# Recognizing a helix and strand surface on a bacterial EthD domain

The site on this bacterial EthD domain-containing protein poses a mixed chemical problem. A helical stretch presents an aspartate and an arginine among valines and a proline, while a neighboring strand offers aromatic rings. A binder must cover the nonpolar surface without leaving polar groups cut off from both water and hydrogen-bond partners.

Target sequence: MYRLTVLYGHPEDPAAFDEYYAETHIPLARKMKGLTGWTIGHCEAAEDGGKPPYYMIVGLYAESREALEAILASPEGRATVDDVPNFATGGAWFFFDDEQPIIPVSLS

Starting antibody Fv: VH: QITLKESGPTLVKPTQTLTLTCTVSGFSLEQDWIHWIRQPPGKALEWLGVIGSSGGTKYNAAFMSRLTITKDNSKNQVVLTMNNMDPVDTATYYCARMGILRSGDVYWGQGTLVTVSS VL: DIQMTQSPSSLSASVGDRVTITCKASQDIRFRLAWYQQKPGKAPKLLIYDATSRHTGVPDRFSGSGYGTDFTFTISSLQPEDIATYFCQQSMVLPYTFGQGTKLEIK

This is the structural model for those sequences.
């Protein structure tokens, strides 16, 4: 299964980030077809109580590299990626890999 | 071979509108982002703006009131339009491919010097 | 906007010397830093991306280090063809911003 992981840095205004992401970015990104999984999670504080290195982690899943590339190259995928600078004031990092399940993930 | 080439006038009078064309080869404009960046003589590079794969644009706030970036995917062209030129806008203008998803995939045009004077 | 402050503004060194240039970001940019070489009348040439990764075809003598706000570019053994201006660029957030450059000359 092929995965794109997005790491968002700590934004200038976390409340504004969360609002835009939920109200604008997610609806925009939901227009993409063919994803087999999509998850988001806010990073929790470090063990020492300090700020974690990143603010939010996103996983996007597809059946293959070719499938994910086609989704990202679609009009809907291009619009989703082009929207990232509108809210990612703490930066965004993108990692592609061919995920090998050791214990399969169950997404419900 | 991925290439970018800027073309347009090399001399513009104050108050006139500058139009520059970036012609790309070796890739589709639907695949990546095209930036416009300029360098005044002897000074640091300044980022002007970008047009994304889907045609969305972002502009540097310092220039956004007089700056427009458009593209024609079928012609492999990205167009920079900058209104109300002033002598301080004299610079070498570059277009560059710099995708948001892949950091090391960077290509620059050769640049074109635009002089703004009477 | 993130300001990039580069030091020194000019540098003169002999062939074979180790050369070090520094770049400081006004806020944390993680590893989102590139180093460029620019020769007169030419477009910038990418040398280092993501603070430490050499671009394709860049010789081993060029290296980068740093994370956060303080970054270093090193030429381990200066060659005659390395005469150029070198500058850093952050790519964490738009607008992308650039250091003012370091002009490197050979004694």
């Amino acid at each position: 299964m092929y995965r794109l992981t997005v790491l968002y840095g700590h934004p200038e205004d976390p409340a504004a980030f969360d609002e835009y992401y939920a109200e604008t970015h997610i609806p925009l990104a939901r227009k993409m077809k063919g994803l087999t999984g999509w998850t988001i999670g806010h990073c929790e504080a470090a063990e020492d109580g300090g700020k974690p290195p990143y603010y939010m982690i996103v996983g996007l899943y597809a059946e293959s590299r070719e499938a994910l590339e086609a989704i990202l190259a679609s009009p809907e995928g291009r619009a989703t990626v082009d929207d990232v600078p509108n809210f990612a004031t703490g930066g965004a990092w993108f990692f592609f890999d061919d995920e090998q399940p050791i214990i399969p993930v169950s997404l419900s | 071979q991925i290439t970018l080439k800027e073309s347009g006038p090399t001399l513009v009078k104050p108050t006139q509108t500058l139009t520059l064309t970036c012609t790309v080869s070796g890739f589709s404009l639907e695949q990546d982002w095209i930036h416009w960046i300029r360098q005044p003589p002897g000074k640091a590079l300044e980022w002007l703006g970008v047009i994304g794969s889907s045609g969305g644009t972002k502009y540097n706030a310092a220039f956004m009131s007089r700056l427009t970036i458009t593209k024609d995917n079928s012609k492999n062209q990205v167009v920079l339009t900058m209104n109300n030129m002033d002598p301080v806008d004299t610079a070498t203008y570059y277009c560059a491919r710099m995708g948001i998803l892949r950091s090391g995939d960077v290509y620059w045009g050769q640049g074109t010097l635009v002089t703004v004077s009477s | 906007d993130i300001q990039m402050t580069q030091s020194p503004s000019s540098l003169s060194a002999s062939v074979g010397d180790r050369v070090t240039i520094t770049c400081k970001a006004s806020q944390d940019i993680r590893f989102r830093l590139a180093w460029y070489q620019q020769k007169p009348g030419k477009a910038p040439k990418l040398l280092i991306y993501d603070a430490t990764s050499r671009h394709t075809g860049v010789p081993d003598r060029f290296s980068g280090s740093g994370y956060g706000t303080d970054f270093t570019f090193t030429i381990s053994s200066l060659q005659p063809e390395d005469i150029a201006t070198y500058f850093c660029q952050q790519s964490m957030v738009l607008p992308y911003t650039f250091g003012q450059g370091t002009k490197l000359e050979i004694k």

The prefixes H: and L: mark the binder's heavy and light chains, target residues carry no prefix, and numbering is sequential along each chain. All structures and outcomes here come from computation, and none from laboratory measurement.

In the starting model, which is the first working design, H:W33, H:S53 and H:S54 hydrogen-bond to D82. H:I100 and H:L101 cover a nonpolar patch around F94, and the light chain gathers around W93.

## L:R32W

With L:R32W, predicted affinity is far lower. The arginine lies against W93 and hydrogen-bonds to the A92 backbone, whereas the variant cannot be placed reliably. A rigid indole probably cannot reproduce that pairing of a flexible stem with a polar tip.

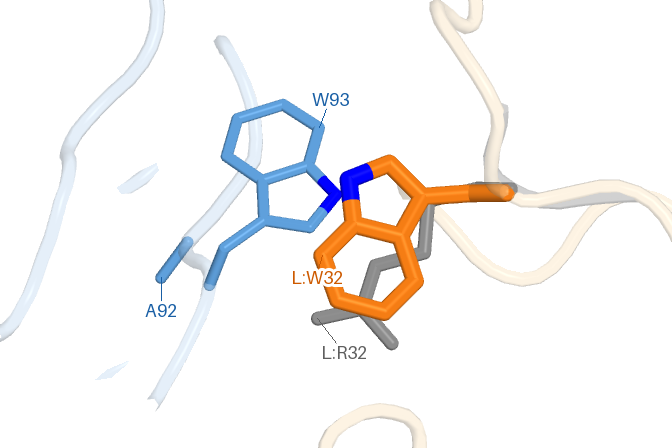
L:R32W is overlaid on the earlier pose, with the old side chain gray, the new one orange, and target residues A92 and W93 blue. Throughout, dashed lines are the polar contacts of just the one model drawn; the description keeps to bonds found in a majority of the models.

## H:W33N/H:S53D/H:L101V

The variant H:W33N/H:S53D/H:L101V comes out far behind in the prediction. Its binding mode is uncertain. It shrinks both the tryptophan covering V81, D82 and P85 and the leucine reaching V81, F94 and F96, and it adds an acid near D82. Lost burial and charge repulsion may both contribute.

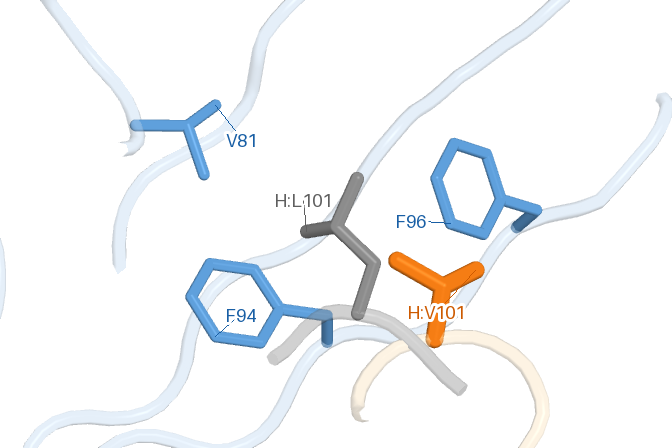
H:L101V is overlaid on the earlier pose beside V81, F94 and F96.

## H:W33D/L:M92H/L:V93N

H:W33D/L:M92H/L:V93N is expected to hurt greatly. No dependable complex emerges. An acid replaces a hydrogen-bond donor to D82 and could repel it, while more polar groups replace the methionine against G90, G91 and W93 and the valine skirting T89. Their effects cannot be separated.

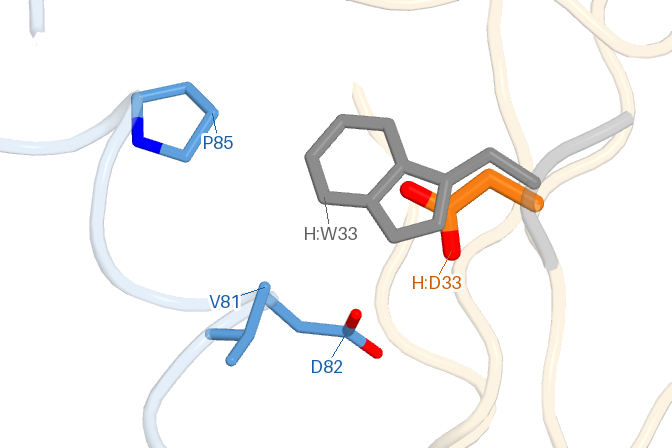
H:W33D is superimposed on the earlier pose near V81, D82 and P85.

## H:E30A/H:R102F/L:L94I

Predicted affinity is much lower for H:E30A/H:R102F/L:L94I. Beforehand, H:E30 only grazes R78, H:R102 brushes E69 and F96, and L:L94 rests on P85. The variant has no trustworthy placement, and these modest contacts do not explain so large a loss.

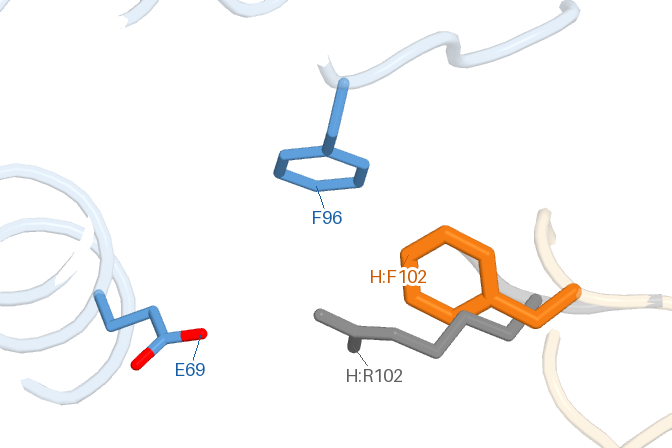
H:R102F is laid onto the earlier pose beside E69 and F96.

## L:R30T

L:R30T comes out about level in the prediction and is not kept. Threonine preserves contact with W93 but gives up arginine's hydrogen bond to the P53 backbone, and L:M92 loses contact with G91. That hydrogen bond seems to add little, perhaps because water serves equally well.

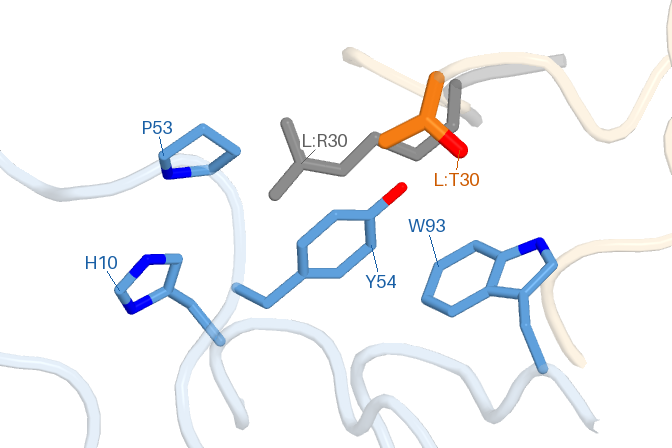
L:R30T is shown with target residues H10, P53, Y54 and W93.

## H:K58I/L:F31V/L:V93Y

The prediction puts H:K58I/L:F31V/L:V93Y far behind. Isoleucine cannot supply lysine's hydrogen bond to N86, valine offers W93 less surface than phenylalanine, and tyrosine may crowd the target loop from A88 to G91. With the variant's pose unresolved, each remains only a possible cause.

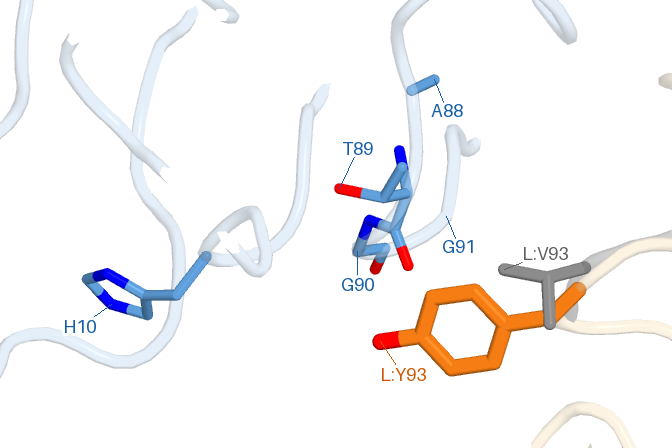
L:V93Y is overlaid on the earlier pose near target residues H10 and A88 to G91.

## H:E30I/H:S53N/L:V93H

H:E30I/H:S53N/L:V93H has sharply lower predicted affinity. Of the replaced residues, H:S53 is the most engaged, lying against R78 while its backbone bonds to D82. Asparagine might disturb this arrangement, but there is no reliable model to distinguish that from the two peripheral changes.

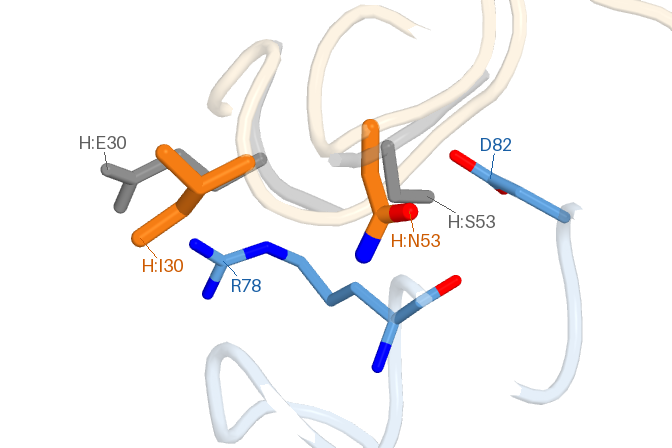
H:S53N and H:E30I are superimposed on the earlier pose with R78 and D82.

## H:G55Q

H:G55Q is expected to hurt binding. The glycine makes only glancing contact with D82, and the variant's placement is uncertain. Glycine allows backbone angles that other residues disfavor, so it may shape the loop that presents H:S53 and H:S54.

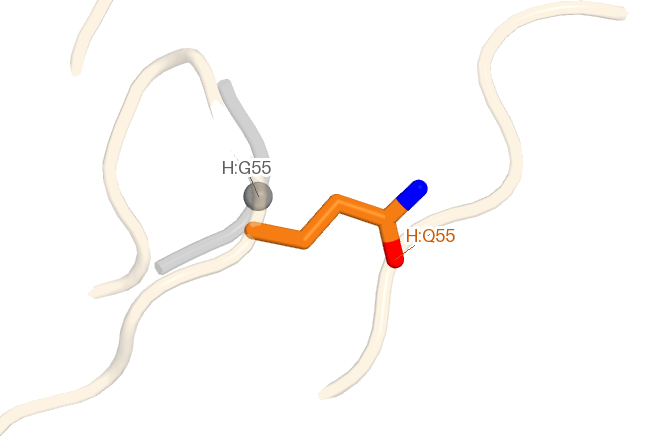
H:G55Q is shown with no target residue close enough to draw.

## L:R32L

L:R32L falls far behind in the prediction. Leucine could in principle cover part of W93, but its side chain cannot bond to the A92 backbone, and no convincing complex forms in the model. Together with the tryptophan variant, this suggests that nonpolar bulk cannot replace arginine's reach and hydrogen bonding.

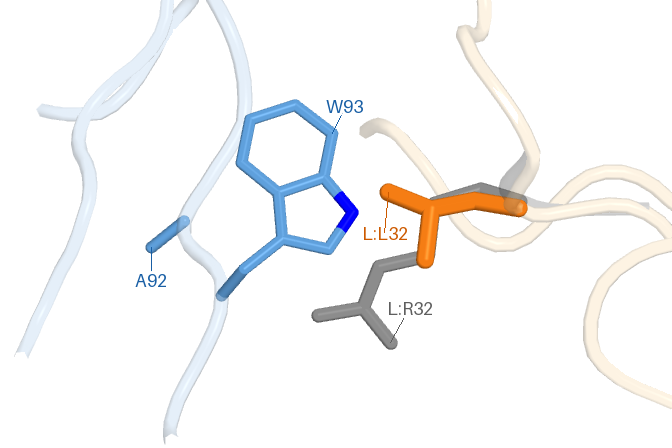
L:R32L is laid onto the earlier pose beside A92 and W93.

## H:R102A

For H:R102A, predicted affinity is far lower. Alanine removes a long, charged side chain near E69 and F96, leaving the binding mode undefined. Size or charge may matter here, although the arginine's faint contacts do not account for the scale of the effect.

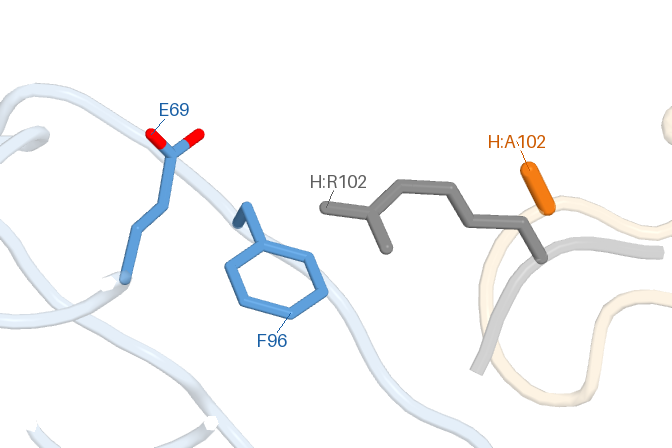
H:R102A is overlaid on the earlier pose near E69 and F96.

## H:W33S/H:S53A/H:S54G

H:W33S/H:S53A/H:S54G is expected to hurt severely. All the original residues hydrogen-bond to D82, and the serines also lie against R78. The variant has no settled pose. Removing the indole and the H:S54 hydroxyl plausibly dismantles the pocket around the carboxylate.

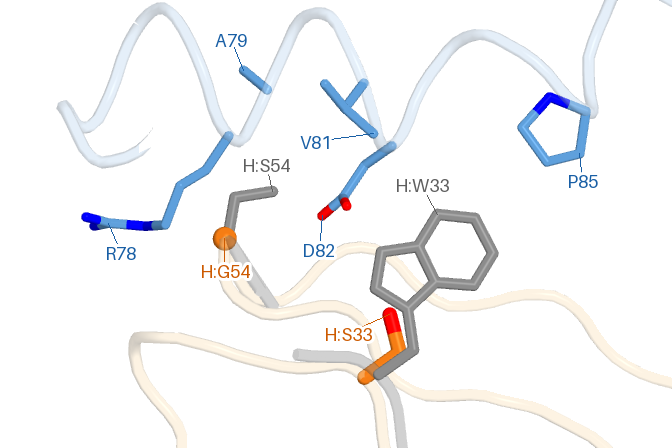
H:W33S and H:S54G are superimposed on the earlier pose with R78, A79, V81, D82 and P85.

## H:G52L

H:G52L comes out far ahead in the prediction and enters the working design. Where glycine scarcely reaches D82, leucine sits against it. It probably fills a gap and shelters the neighboring hydrogen bonds from water. This apparently outweighs the contacts that H:I100 loses with V84 and P85, and L:M92 with G90.

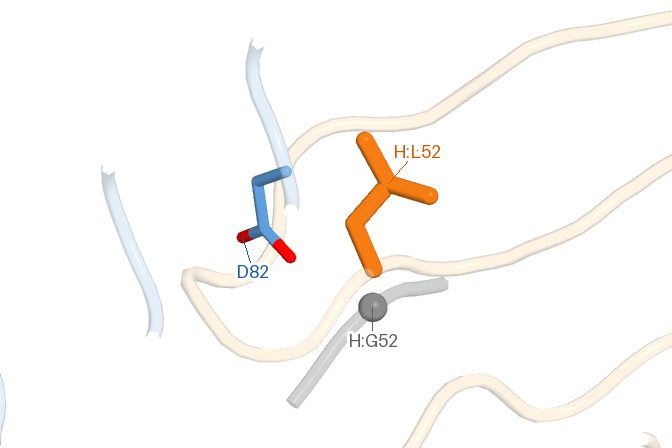
H:G52L is shown beside D82.

## H:Q31M/H:S53R/L:V93Q

Against the updated working design, H:Q31M/H:S53R/L:V93Q has much lower predicted affinity. H:M31 still touches A73 but lacks glutamine's hydrogen bond to its backbone, and L:Q93 only skims T89. H:R53 keeps the serine's contacts and adds bonds to the L72 and G77 backbones. Elsewhere, H:I100 and L:M92 gain contacts while H:W33 loses V81. The additions may not repay the lost interactions and the cost of confining an arginine.

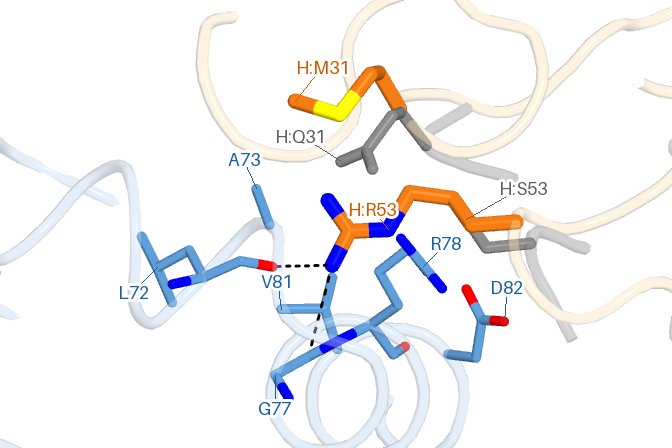
H:S53R and H:Q31M are shown with L72, A73, G77, R78, V81 and D82.

## H:W33E/H:L52K/L:R32W

H:W33E/H:L52K/L:R32W lands far behind in the prediction. Charged side chains replace the tryptophan and leucine covering D82, and the arginine bonded to A92 is removed. No credible pose remains. L:R32W is already unfavorable alone, so the heavy-chain share of the loss is unclear.

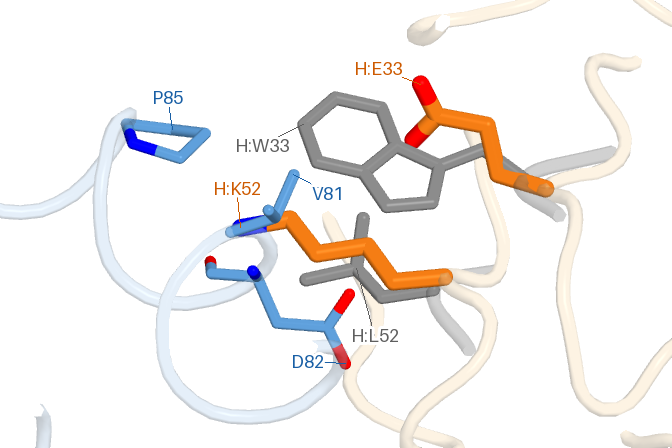
H:W33E and H:L52K are overlaid on the earlier pose near V81, D82 and P85.

## H:D32E/L:M92L/L:L94F

H:D32E/L:M92L/L:L94F is expected to help, and all three mutations are carried forward. L:F94 settles against P85, which the leucine only grazes in the working design, and L:L92 adds G91 to methionine's contact with W93. Neither H:D32 nor H:E32 touches the target steadily. Aromatic faces pair well with proline rings, so closer light-chain packing is a plausible cause, though no mutation is isolated.

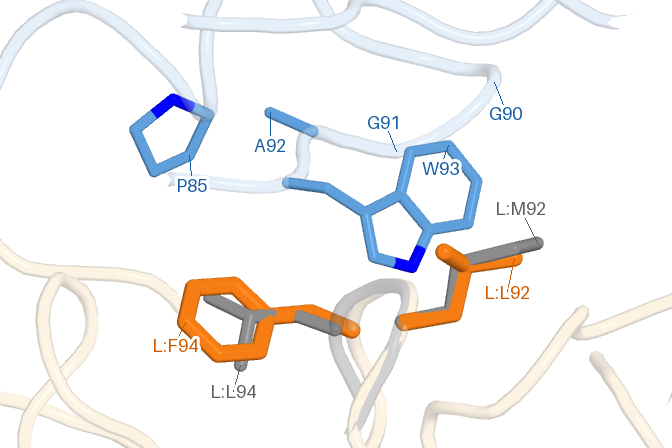
L:M92L and L:L94F are shown with P85 and G90 to W93.

## H:Q31F/H:L52R/H:K58Q

Predicted affinity is far lower with H:Q31F/H:L52R/H:K58Q. H:F31 meets R78 in place of glutamine's bond to A73. H:Q58 loses lysine's bond to N86, while H:R52 bonds to N86 and the D82 backbone and lies over D82 and P85. These new bonds may fail to offset the lost ones and the cost of burying a charge where leucine sits.

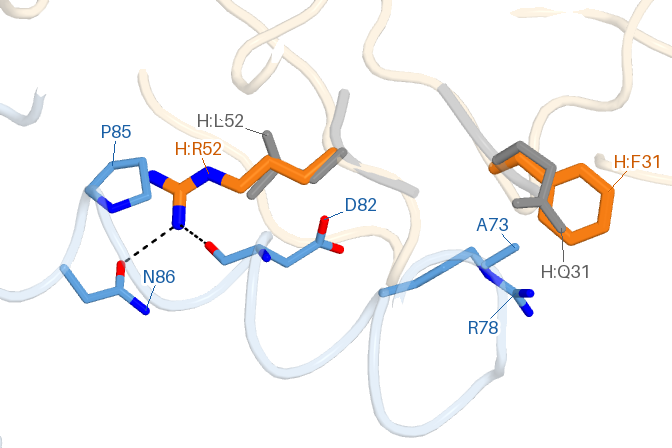
H:L52R and H:Q31F are shown with A73, R78, D82, P85 and N86.

## H:S53T/H:L101P/L:F94S

H:S53T/H:L101P/L:F94S is expected to hurt a great deal. It removes the leucine covering V81, F94 and F96 and the ring on P85, and adds a branched side chain beside R78. The complex cannot be modelled with confidence, but lost nonpolar contact and a loop constrained by proline are reasonable suspects.

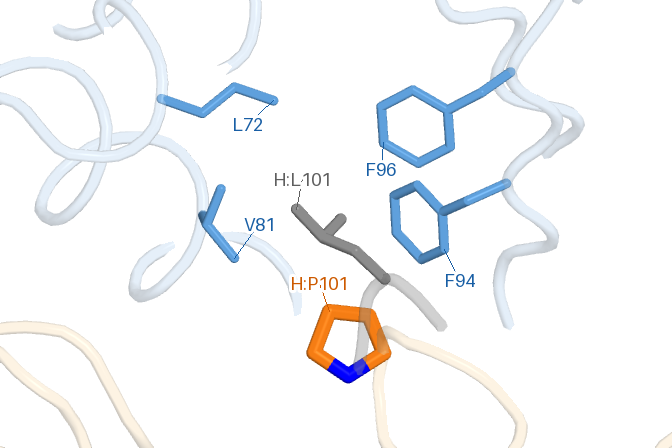
H:L101P is laid onto the earlier pose near L72, V81, F94 and F96.

## H:R102W/L:R30K/L:F31N

With H:R102W/L:R30K/L:F31N, predicted affinity is higher, and the set is kept. In the preceding working design, H:R102 touches F96 and forms a salt bridge with E69, but lies near the like-charged R65. Tryptophan retains the F96 contact and sheds both charge interactions. L:K30 preserves the P53 bond and W93 contact and adds Y54, while L:N31 exchanges packing against W93 and F95 for a hydrogen bond to W93.

Elsewhere, H:I100 gains V84, L:L92 gains G90 and L:V93 gains T89. Relief of repulsion and a closer overall fit may both contribute.

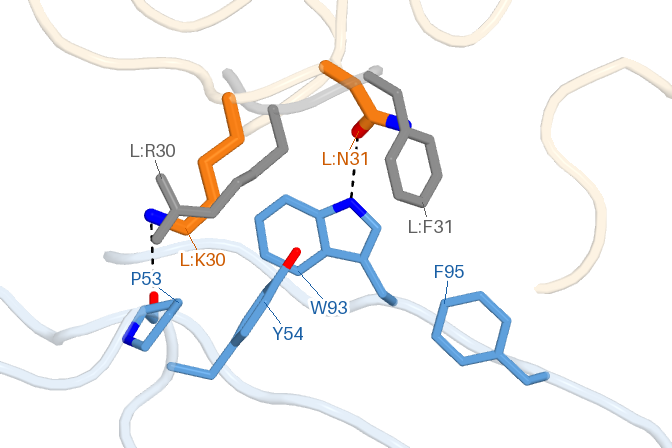
L:R30K and L:F31N are shown with P53, Y54, W93 and F95.

## The resulting design

The best design of the series carries H:D32E/H:G52L/H:R102W and L:R30K/L:F31N/L:M92L/L:L94F. It comes out far ahead of the start in the prediction, with a confidently modelled interface.

Final sequence: VH: QITLKESGPTLVKPTQTLTLTCTVSGFSLEQEWIHWIRQPPGKALEWLGVILSSGGTKYNAAFMSRLTITKDNSKNQVVLTMNNMDPVDTATYYCARMGILWSGDVYWGQGTLVTVSS VL: DIQMTQSPSSLSASVGDRVTITCKASQDIKNRLAWYQQKPGKAPKLLIYDATSRHTGVPDRFSGSGYGTDFTFTISSLQPEDIATYFCQQSLVFPYTFGQGTKLEIK

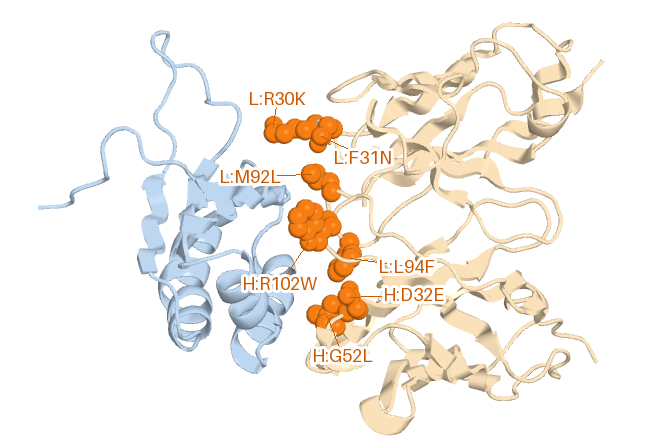
The whole final complex shows the target in pale blue and the binder in pale orange, with side chains that differ from the start as orange spheres.

## What this target asks of a binder

On the helical side, the predictions favor giving D82 both hydrogen bonds and nonpolar cover: tryptophan at H:33, small serines at H:53 and H:54, and glycine at H:55. Leucine at H:52 completes this pocket and is the only gain traced to a single mutation. The favored design also keeps the polar H:Q31 and H:K58 for the A73 backbone and N86.

Across the nonpolar surface, they favor aliphatic residues at H:100 and H:101 against V81 and F94, and arginine at L:32 for A92 and W93. Aromatic rings at H:102 and L:94, leucine at L:92, lysine at L:30 and asparagine at L:31 are supported only in combination, and L:30 also tolerates threonine.

The predictions argue most directly against hydrophobic replacements for L:R32, alanine at H:102 and glutamine at H:55. Combined variants also caution against small or acidic residues at H:33, charges at H:52 or H:53, and shortening H:L101. Extra hydrogen bonds are no guarantee of higher predicted affinity when established contacts are lost along the way.